The surface of the VRR-NUC domain-containing protein covered by this nanobody was largely polar and charged. It spanned one face of a helix, a neighbouring strand and the loops around them. Nothing was tested at the bench: all structures and effects on binding were predicted by a model.

Target sequence: MRESQIEKALVQQVKALGGEVRKVKWIGRNSAPDRLVMIKGNSFWAELKAPGEKPTPAQAREHERMRNMGQRIEVIDSIEQIQDLLK

Starting nanobody: QVQLVESGGGMVQPGGSLRLSCAASGFNFRNFDMAWVRRAPGKGPEWVSTIRSFGSTTYYADSVKGRFTISRDNAKNTLYLQMNSLKPEDTALYYCARALYGSYYSDPEDYSYWGQGTQVTVSS

Here is the predicted structure of the unmutated complex.
Amino acid sequence: MRESQIEKALVQQVKALGGEVRKVKWIGRNSAPDRLVMIKGNSFWAELKAPGEKPTPAQAREHERMRNMGQRIEVIDSIEQIQDLLK
Amino acid sequence: QVQLVESGGGMVQPGGSLRLSCAASGFNFRNFDMAWVRRAPGKGPEWVSTIRSFGSTTYYADSVKGRFTISRDNAKNTLYLQMNSLKPEDTALYYCARALYGSYYSDPEDYSYWGQGTQVTVSS
């Protein structure tokens, strides 16, 4: 399974719930999560990975800073995770 | 300053029960996945269980499924592990750990902070 298949599944399932997905990049800073998932009452940032792959150390540090500021960050490396994350 | 303080360990006979607690401070506890990891004598770290920050979904190592229950109280910034039907193989130093990401990684690099651990000894 490839990361692109996980991305397609995420986008499809989010759209089915009436949500939106946007690709993210920080201006002037590295290691932004790959996507912002916007669902009424359940928005989160998503880092997409091929199965078994992990965020880089720099990405992990950025995610921790964001979580400490109240942001929900999810690392997604399987299609099975997606349904649970969207509940 | 991040602190994780475990408690509730002790000696029990096989078949006994213990409840571990982990008091967390210095970070936004409710937004982090939390895990229990154990280290048996002479062995490396072994992932035990994870509870996600959202949805309260739980994951367990096969060796503890059905016997251990992870839970959290976000109002008290506390992580718990209820351990039932304990076996000698469960003897270990049990650590509370803050996960960098998801529940199925057992590599020590997957956790940003660790407590000092609480000893569980199951003796026959």

Residues were numbered sequentially along each chain, not by an antibody scheme. Initially, the binder's CDR1 lay against target Glu64, Arg67 and Asn68, CDR2 met target Arg72, and CDR3 reached target Lys54, Pro55, Glu64 and Asp77. Each trial mutated the best binder so far, called the parent sequence, and only improvements were carried forward.

In trial 1, with phenylalanine 32 changed to aspartate, tyrosine 105 to glutamate and serine 112 to tyrosine, the target was predicted to be held more weakly. Binder Phe32 had rested against target Glu64, Arg67 and Asn68, and binder Tyr105 against target Lys54. The variant could not be placed reliably, perhaps for want of those aromatic contacts.

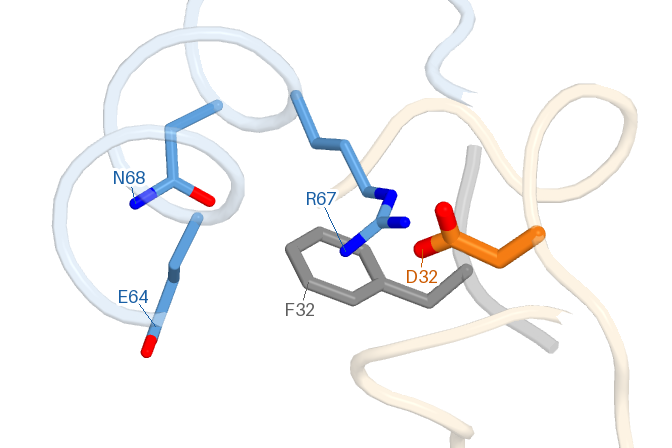
Phenylalanine 32 (gray) to aspartate (orange), with target Glu64, Arg67 and Asn68 in blue. Dashes in these pictures mark polar contacts in a single prediction; only those that persist from model to model count as bonds in the text.

In trial 2, engineering serine 103 to threonine and aspartate 110 to glycine gave the target a partner predicted to be tighter. Thr103, with its extra methyl group, reached target Val75, while Gly110 gave up a salt bridge to target Lys54. The new nonpolar contact may have outweighed that loss. Both mutations were kept.

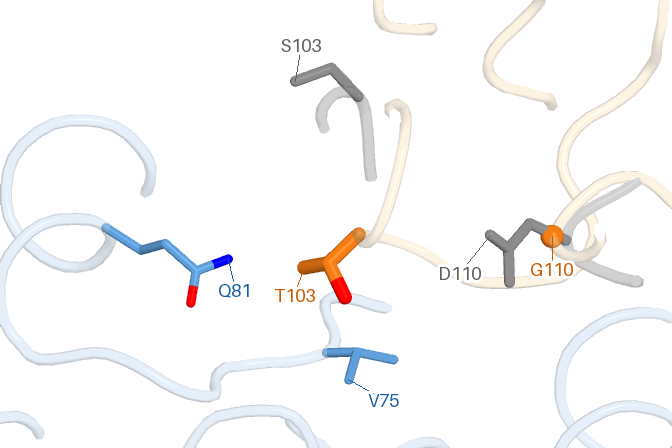
Serine 103 to threonine and aspartate 110 to glycine, with the old binder superposed on the new pose, and target Val75 and Gln81.

According to the prediction in trial 3, the asparagine 28 to leucine and glycine 102 to leucine variant bound better than the parent sequence. Leu28 kept a backbone hydrogen bond to target Asn68 and traded a side-chain bond for packing; Leu102 made no lasting contact. Binder Asn31 gained a bond to the target Gln71 backbone and binder Glu109 paired with target Lys54, although Thr103 left target Val75. Both leucines were retained.

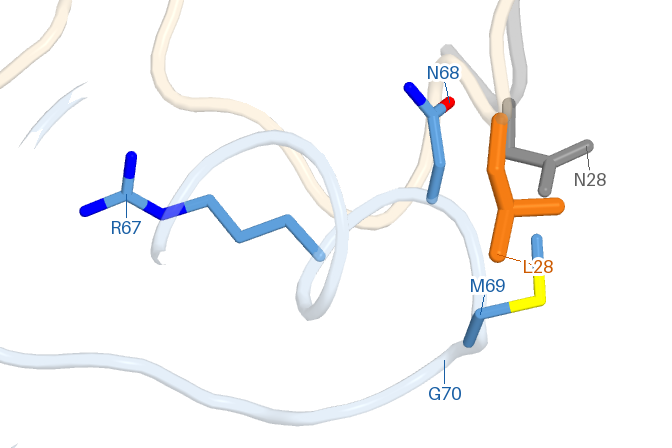
Asparagine 28 to leucine, beside target Arg67, Asn68, Met69 and Gly70.

In trial 4, with arginine 52 changed to lysine, leucine 100 to histidine, and tyrosines 101 and 104 to phenylalanine, a weaker hold was expected. Lys52 preserved a salt bridge to target Glu74, and Phe101 packed as before. However, His100 shifted from target Glu64 to Ala60, binder Ser112 lost its bond to Glu64, and Phe104, lacking a hydroxyl, lost bonds to the target backbone at Gly52 and Glu53. The missing hydrogen bonds were a plausible cause.

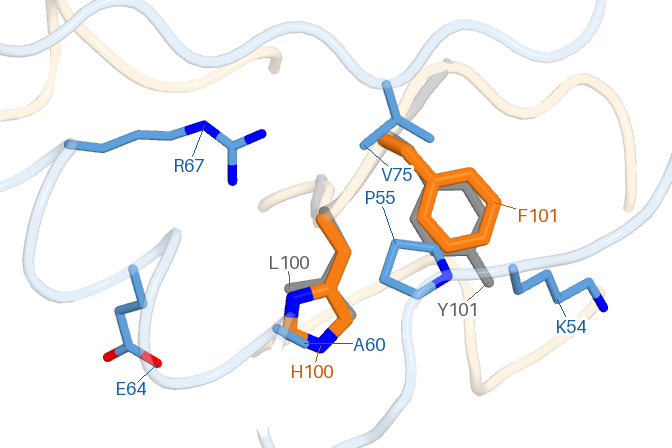
Tyrosine 101 to phenylalanine and leucine 100 to histidine, with target Lys54, Pro55, Ala60, Glu64, Arg67 and Val75.

In trial 5, changing phenylalanine 54 to histidine left the target with a partner of about the same predicted affinity. Either ring lay against target Arg72, suggesting that a flat side chain of either kind would serve. Binder Glu109 lost its salt bridge to target Lys54, and the parent sequence stood.

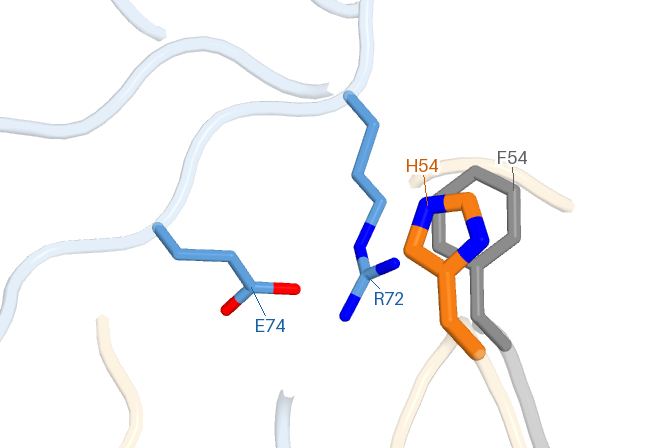
Phenylalanine 54 to histidine, near target Arg72 and Glu74.

As modelled in trial 6, the leucine 28 to glutamine and serine 112 to asparagine variant bound much like the parent sequence. Gln28 reproduced leucine's contacts with target Asn68, including the backbone bond, which needs no particular side chain. Asn112 only grazed target Glu64, where serine had made a hydrogen bond, with little apparent net cost.

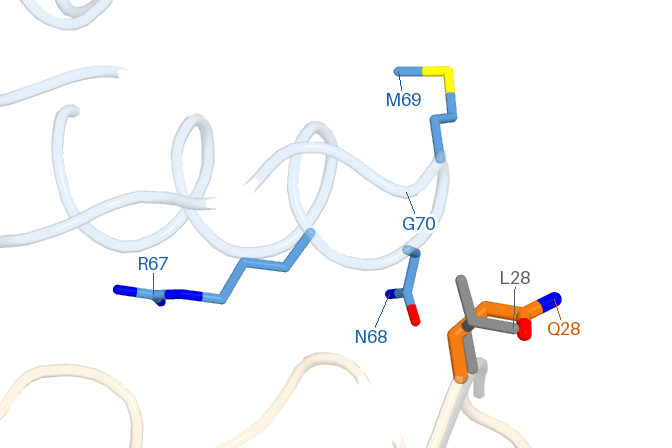
Leucine 28 to glutamine, beside target Arg67, Asn68, Met69 and Gly70.

In trial 7, with leucine 100 changed to threonine and serine 112 to phenylalanine, the computed hold was far weaker. Both original residues had contacted target Glu64, and the Leu100 backbone had bonded to target Arg67. No dependable complex emerged; a β-branched residue or a bulky ring may have fitted poorly against this helix.

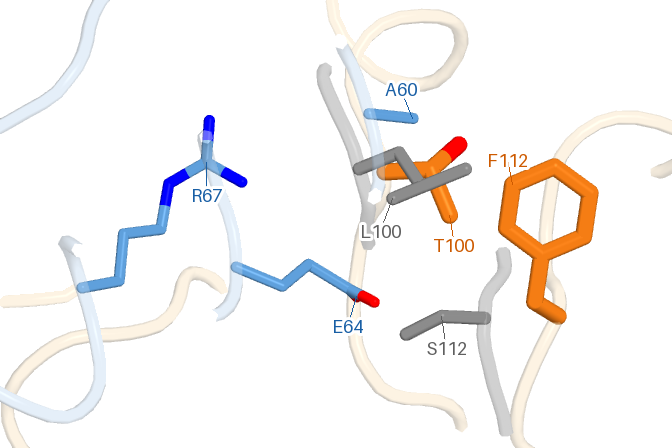
Leucine 100 to threonine and serine 112 to phenylalanine, superposed on the earlier pose, with target Ala60, Glu64 and Arg67.

Trial 8 changed phenylalanine 54 to histidine, glycine 55 to asparagine, tyrosine 104 to arginine and serine 112 to aspartate, yielding a partner predicted to be tighter. His54 hydrogen-bonded to target Asn42, Arg72 and the backbone of Lys87, a residue that binder Asn55 brushed. Arg104 exchanged tyrosine's contacts for a salt bridge to target Asp77, and binder Thr103 regained target Val75. These gains apparently outweighed placing Asp112 near the like-charged target Glu64. All four mutations were kept.

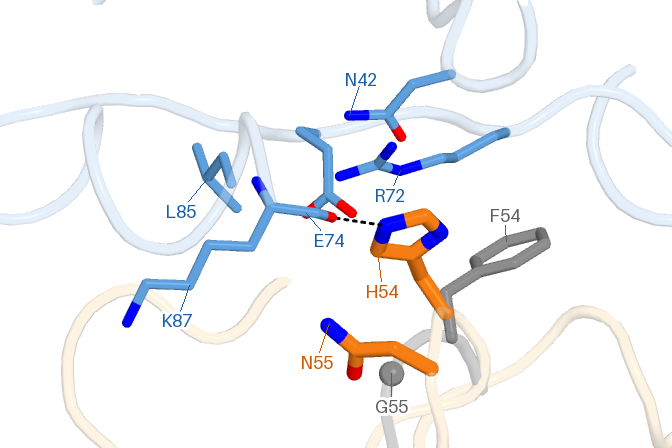
Phenylalanine 54 to histidine and glycine 55 to asparagine, with target Asn42, Arg72 and Lys87.

According to the prediction in trial 9, the variant taking arginine 98, threonine 103 and arginine 104 to serine and leucine 100 to phenylalanine bound far worse. The arginines had formed salt bridges with target Glu64 and Asp77, Thr103 had touched target Val75 and Asp77, and Leu100 had met target Ala60. With so much altered and no trustworthy pose, no single cause could be assigned.

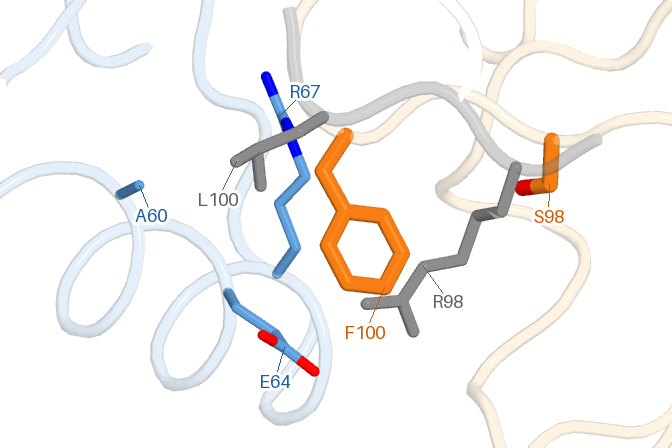
Leucine 100 to phenylalanine and arginine 98 to serine, near target Ala60, Glu64 and Arg67.

In trial 10, with asparagine 31 changed to valine and threonine 103 to alanine, the target was expected to be held far more weakly. Val31 still touched target Arg67 but could not replace the amide's hydrogen bonds to the backbone of target Arg67, Gly70 and Gln71. The smaller Ala103 kept target Asp77 but lost Val75. Either loss could have contributed.

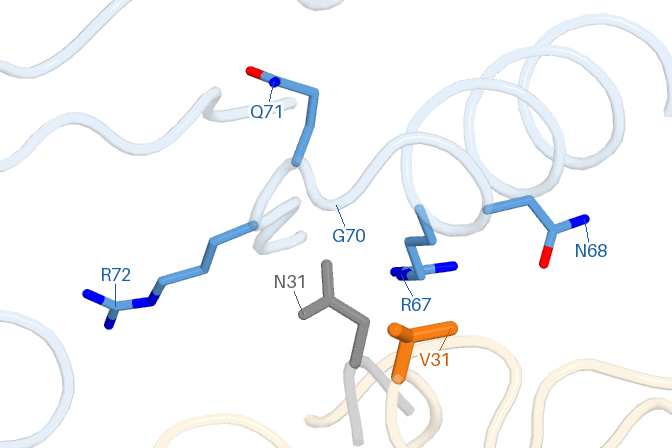
Asparagine 31 to valine, with target Arg67, Gly70 and Gln71.

In trial 11, converting phenylalanines 27 and 32 to leucine made the binder a far looser partner in the model. Phe32 had covered target Glu64, Arg67 and Asn68, whereas Phe27 only skimmed Asn68 and may instead have supported CDR1. The variant's position was uncertain, suggesting that leucine could not replace at least one ring.

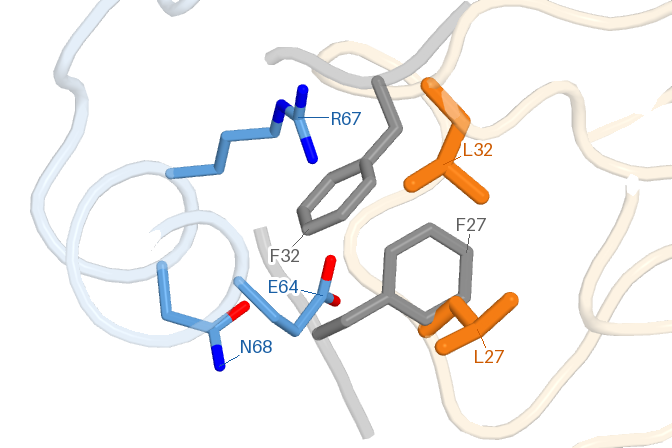
Phenylalanines 32 and 27 to leucine, near target Glu64, Arg67 and Asn68.

As computed in trial 12, the histidine 54 to aspartate and arginine 98 to lysine variant bound far worse than the parent sequence. Asp54 lost the ring's contacts with target Asn42, Arg72 and Lys87, despite the positive charges there. Lys98 kept the salt bridge to target Glu64 but not the packing. Complementary charge alone seemed insufficient.

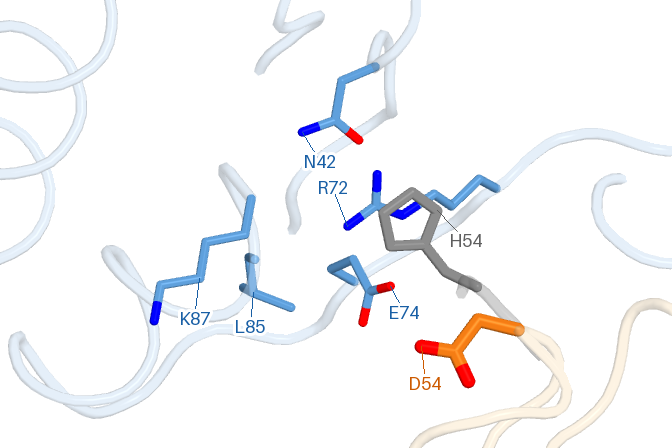
Histidine 54 to aspartate, with target Asn42, Arg72 and Lys87.

In trial 13, with histidine 54 returned to phenylalanine, the target was predicted to be held more tightly. Phe54 gave up histidine's hydrogen bonds but lay against target Leu85 as well as Arg72, and binder Arg52 no longer sat close to that like charge. Broader nonpolar contact and less repulsion may have favored phenylalanine in this background, unlike that of trial 5. The mutation was adopted.

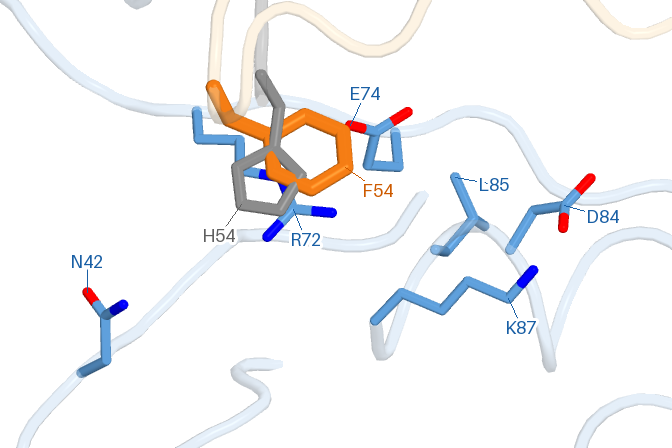
Histidine 54 to phenylalanine, with target Asn42, Arg72, Leu85 and Lys87.

In trial 14, engineering phenylalanines 32 and 54 to lysine and arginine 104 to glutamine produced a partner modelled as far looser. The binder sat differently: Lys32 had no steady contact, Lys54 bonded to the target Gly41 backbone, and Gln104 met target Val75 instead of Asp77. Removing two rings and a salt bridge probably undermined the earlier arrangement.

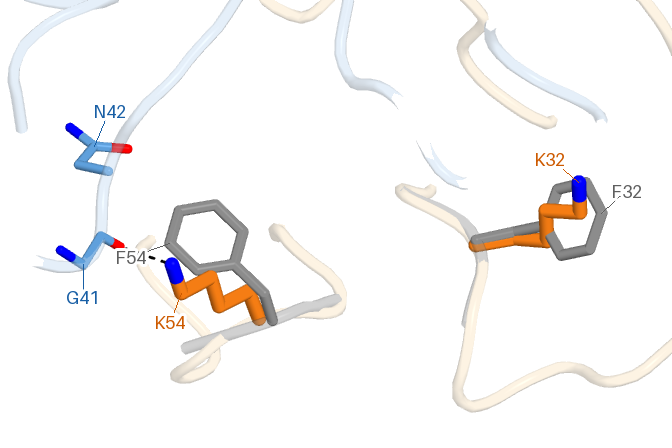
Phenylalanines 54 and 32 to lysine, with the old binder superposed on the new pose, and target Gly41 and Asn42.

According to the prediction in trial 15, the asparagine 31 to glutamine, phenylalanine 54 to histidine and leucine 100 to alanine variant bound better. Gln31 leaned on target Arg67 and bonded to the backbone of Gly70 instead of Arg67 and Gln71. His54 bonded to target Arg72, and Ala100 left target Ala60 but kept its backbone bond to Arg67. Binder Asn55 also gained a bond to the target Lys87 backbone. This variant became the parent sequence.

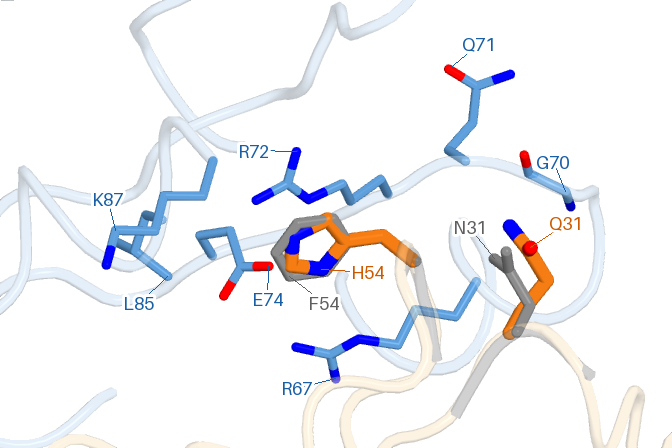
Asparagine 31 to glutamine and phenylalanine 54 to histidine, with target Arg67, Gly70, Arg72 and Lys87.

In trial 16, with phenylalanine 32 changed to arginine, a far weaker hold was predicted. Arg32 formed a salt bridge with target Glu64 but brought its charge beside target Arg67 and no longer covered Asn68. Binder Leu28 and Gln31 also lost contacts with that helix. The new ion pair evidently could not make up for the ring.

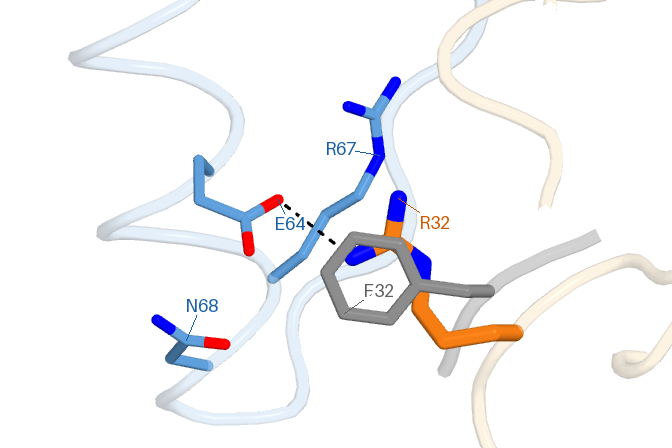
Phenylalanine 32 to arginine, near target Glu64, Arg67 and Asn68.

In trial 17, changing tyrosine 101 to phenylalanine and arginine 104 to lysine left the target with an essentially unchanged partner in the model. Phe101 still covered target Lys54, Pro55 and Val75, so the hydroxyl appeared dispensable. Lys104 lost the salt bridge to target Asp77; the contacts did not explain why this cost so little.

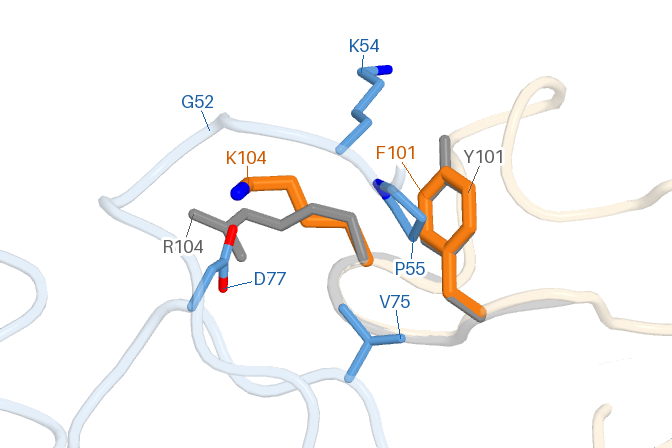
Tyrosine 101 to phenylalanine and arginine 104 to lysine, with target Lys54, Pro55, Val75 and Asp77.

As modelled in trial 18, the glutamine 31 to asparagine, alanine 100 to leucine and threonine 103 to serine variant bound far worse. Asn31 resumed its bonds to the target Arg67 and Gln71 backbone, Leu100 added bulk without new contact, and Ser103 lost target Val75 and Asp77. The lost packing or the added bulk may have been responsible.

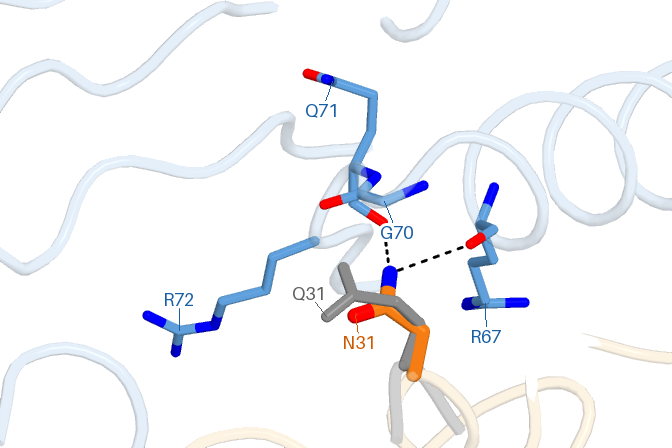
Glutamine 31 to asparagine, with target Arg67, Gly70, Gln71 and Arg72.

In trial 19, with only glutamine 31 changed to asparagine, the target was predicted to be held about equally tightly. Asn31 bonded to the target backbone at Arg67 and Gln71 rather than Gly70, so either amide seemed adequate. This pointed to binder position 100, 103 or both as the cause in trial 18. Since histidine 54 alone had never outperformed phenylalanine, it also indirectly suggested that Ala100 helped in trial 15.

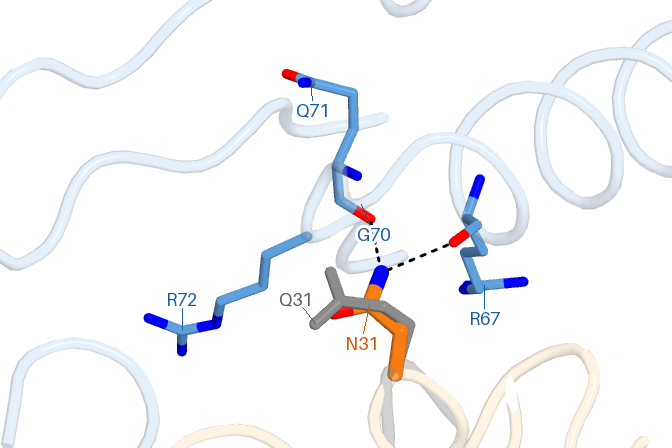
Glutamine 31 to asparagine, beside target Arg67, Gly70, Gln71 and Arg72.

The best design overall came from trial 15. It had a confidently modelled interface and was predicted to bind far better than the starting nanobody, from which it differed by Leu28, Gln31, His54, Asn55, Ala100, Leu102, Thr103, Arg104, Gly110 and Asp112.

Final nanobody: QVQLVESGGGMVQPGGSLRLSCAASGFLFRQFDMAWVRRAPGKGPEWVSTIRSHNSTTYYADSVKGRFTISRDNAKNTLYLQMNSLKPEDTALYYCARAAYLTRYSDPEGYDYWGQGTQVTVSS

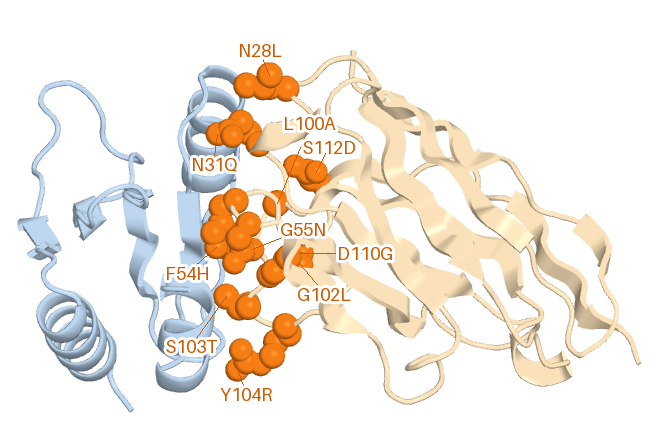
The final complex, with the target pale blue, the binder pale orange and side chains that differ from the start as orange spheres.

Along the target helix, the predictions favored binder Phe32 against target Arg67 and Asn68, with an amide at binder position 31 to bond to the nearby backbone. The best design also kept Arg98 on target Glu64 and used a small residue at 100, whose backbone bonded to target Arg67. Across the strand, the predictions favored a ring at binder 54 against target Arg72, an aromatic residue at 101 over target Lys54, Pro55 and Val75, and threonine at 103 on target Val75 and Asp77. Salt bridges surrounded these contacts, from binder Arg52 to target Glu74 and Asp84, binder Asp107 and Glu109 to target Lys54, and, less critically, binder Arg104 to target Asp77.

The predictions most clearly disfavored replacing binder Phe32 with a charged residue. Charges at binder 54, smaller residues at 103, and threonine or rings at 100 also appeared in poorer variants, though always alongside other mutations. Even on this charged surface, the model favored keeping ring packing and hydrogen bonds to the backbone over trading them for additional charge.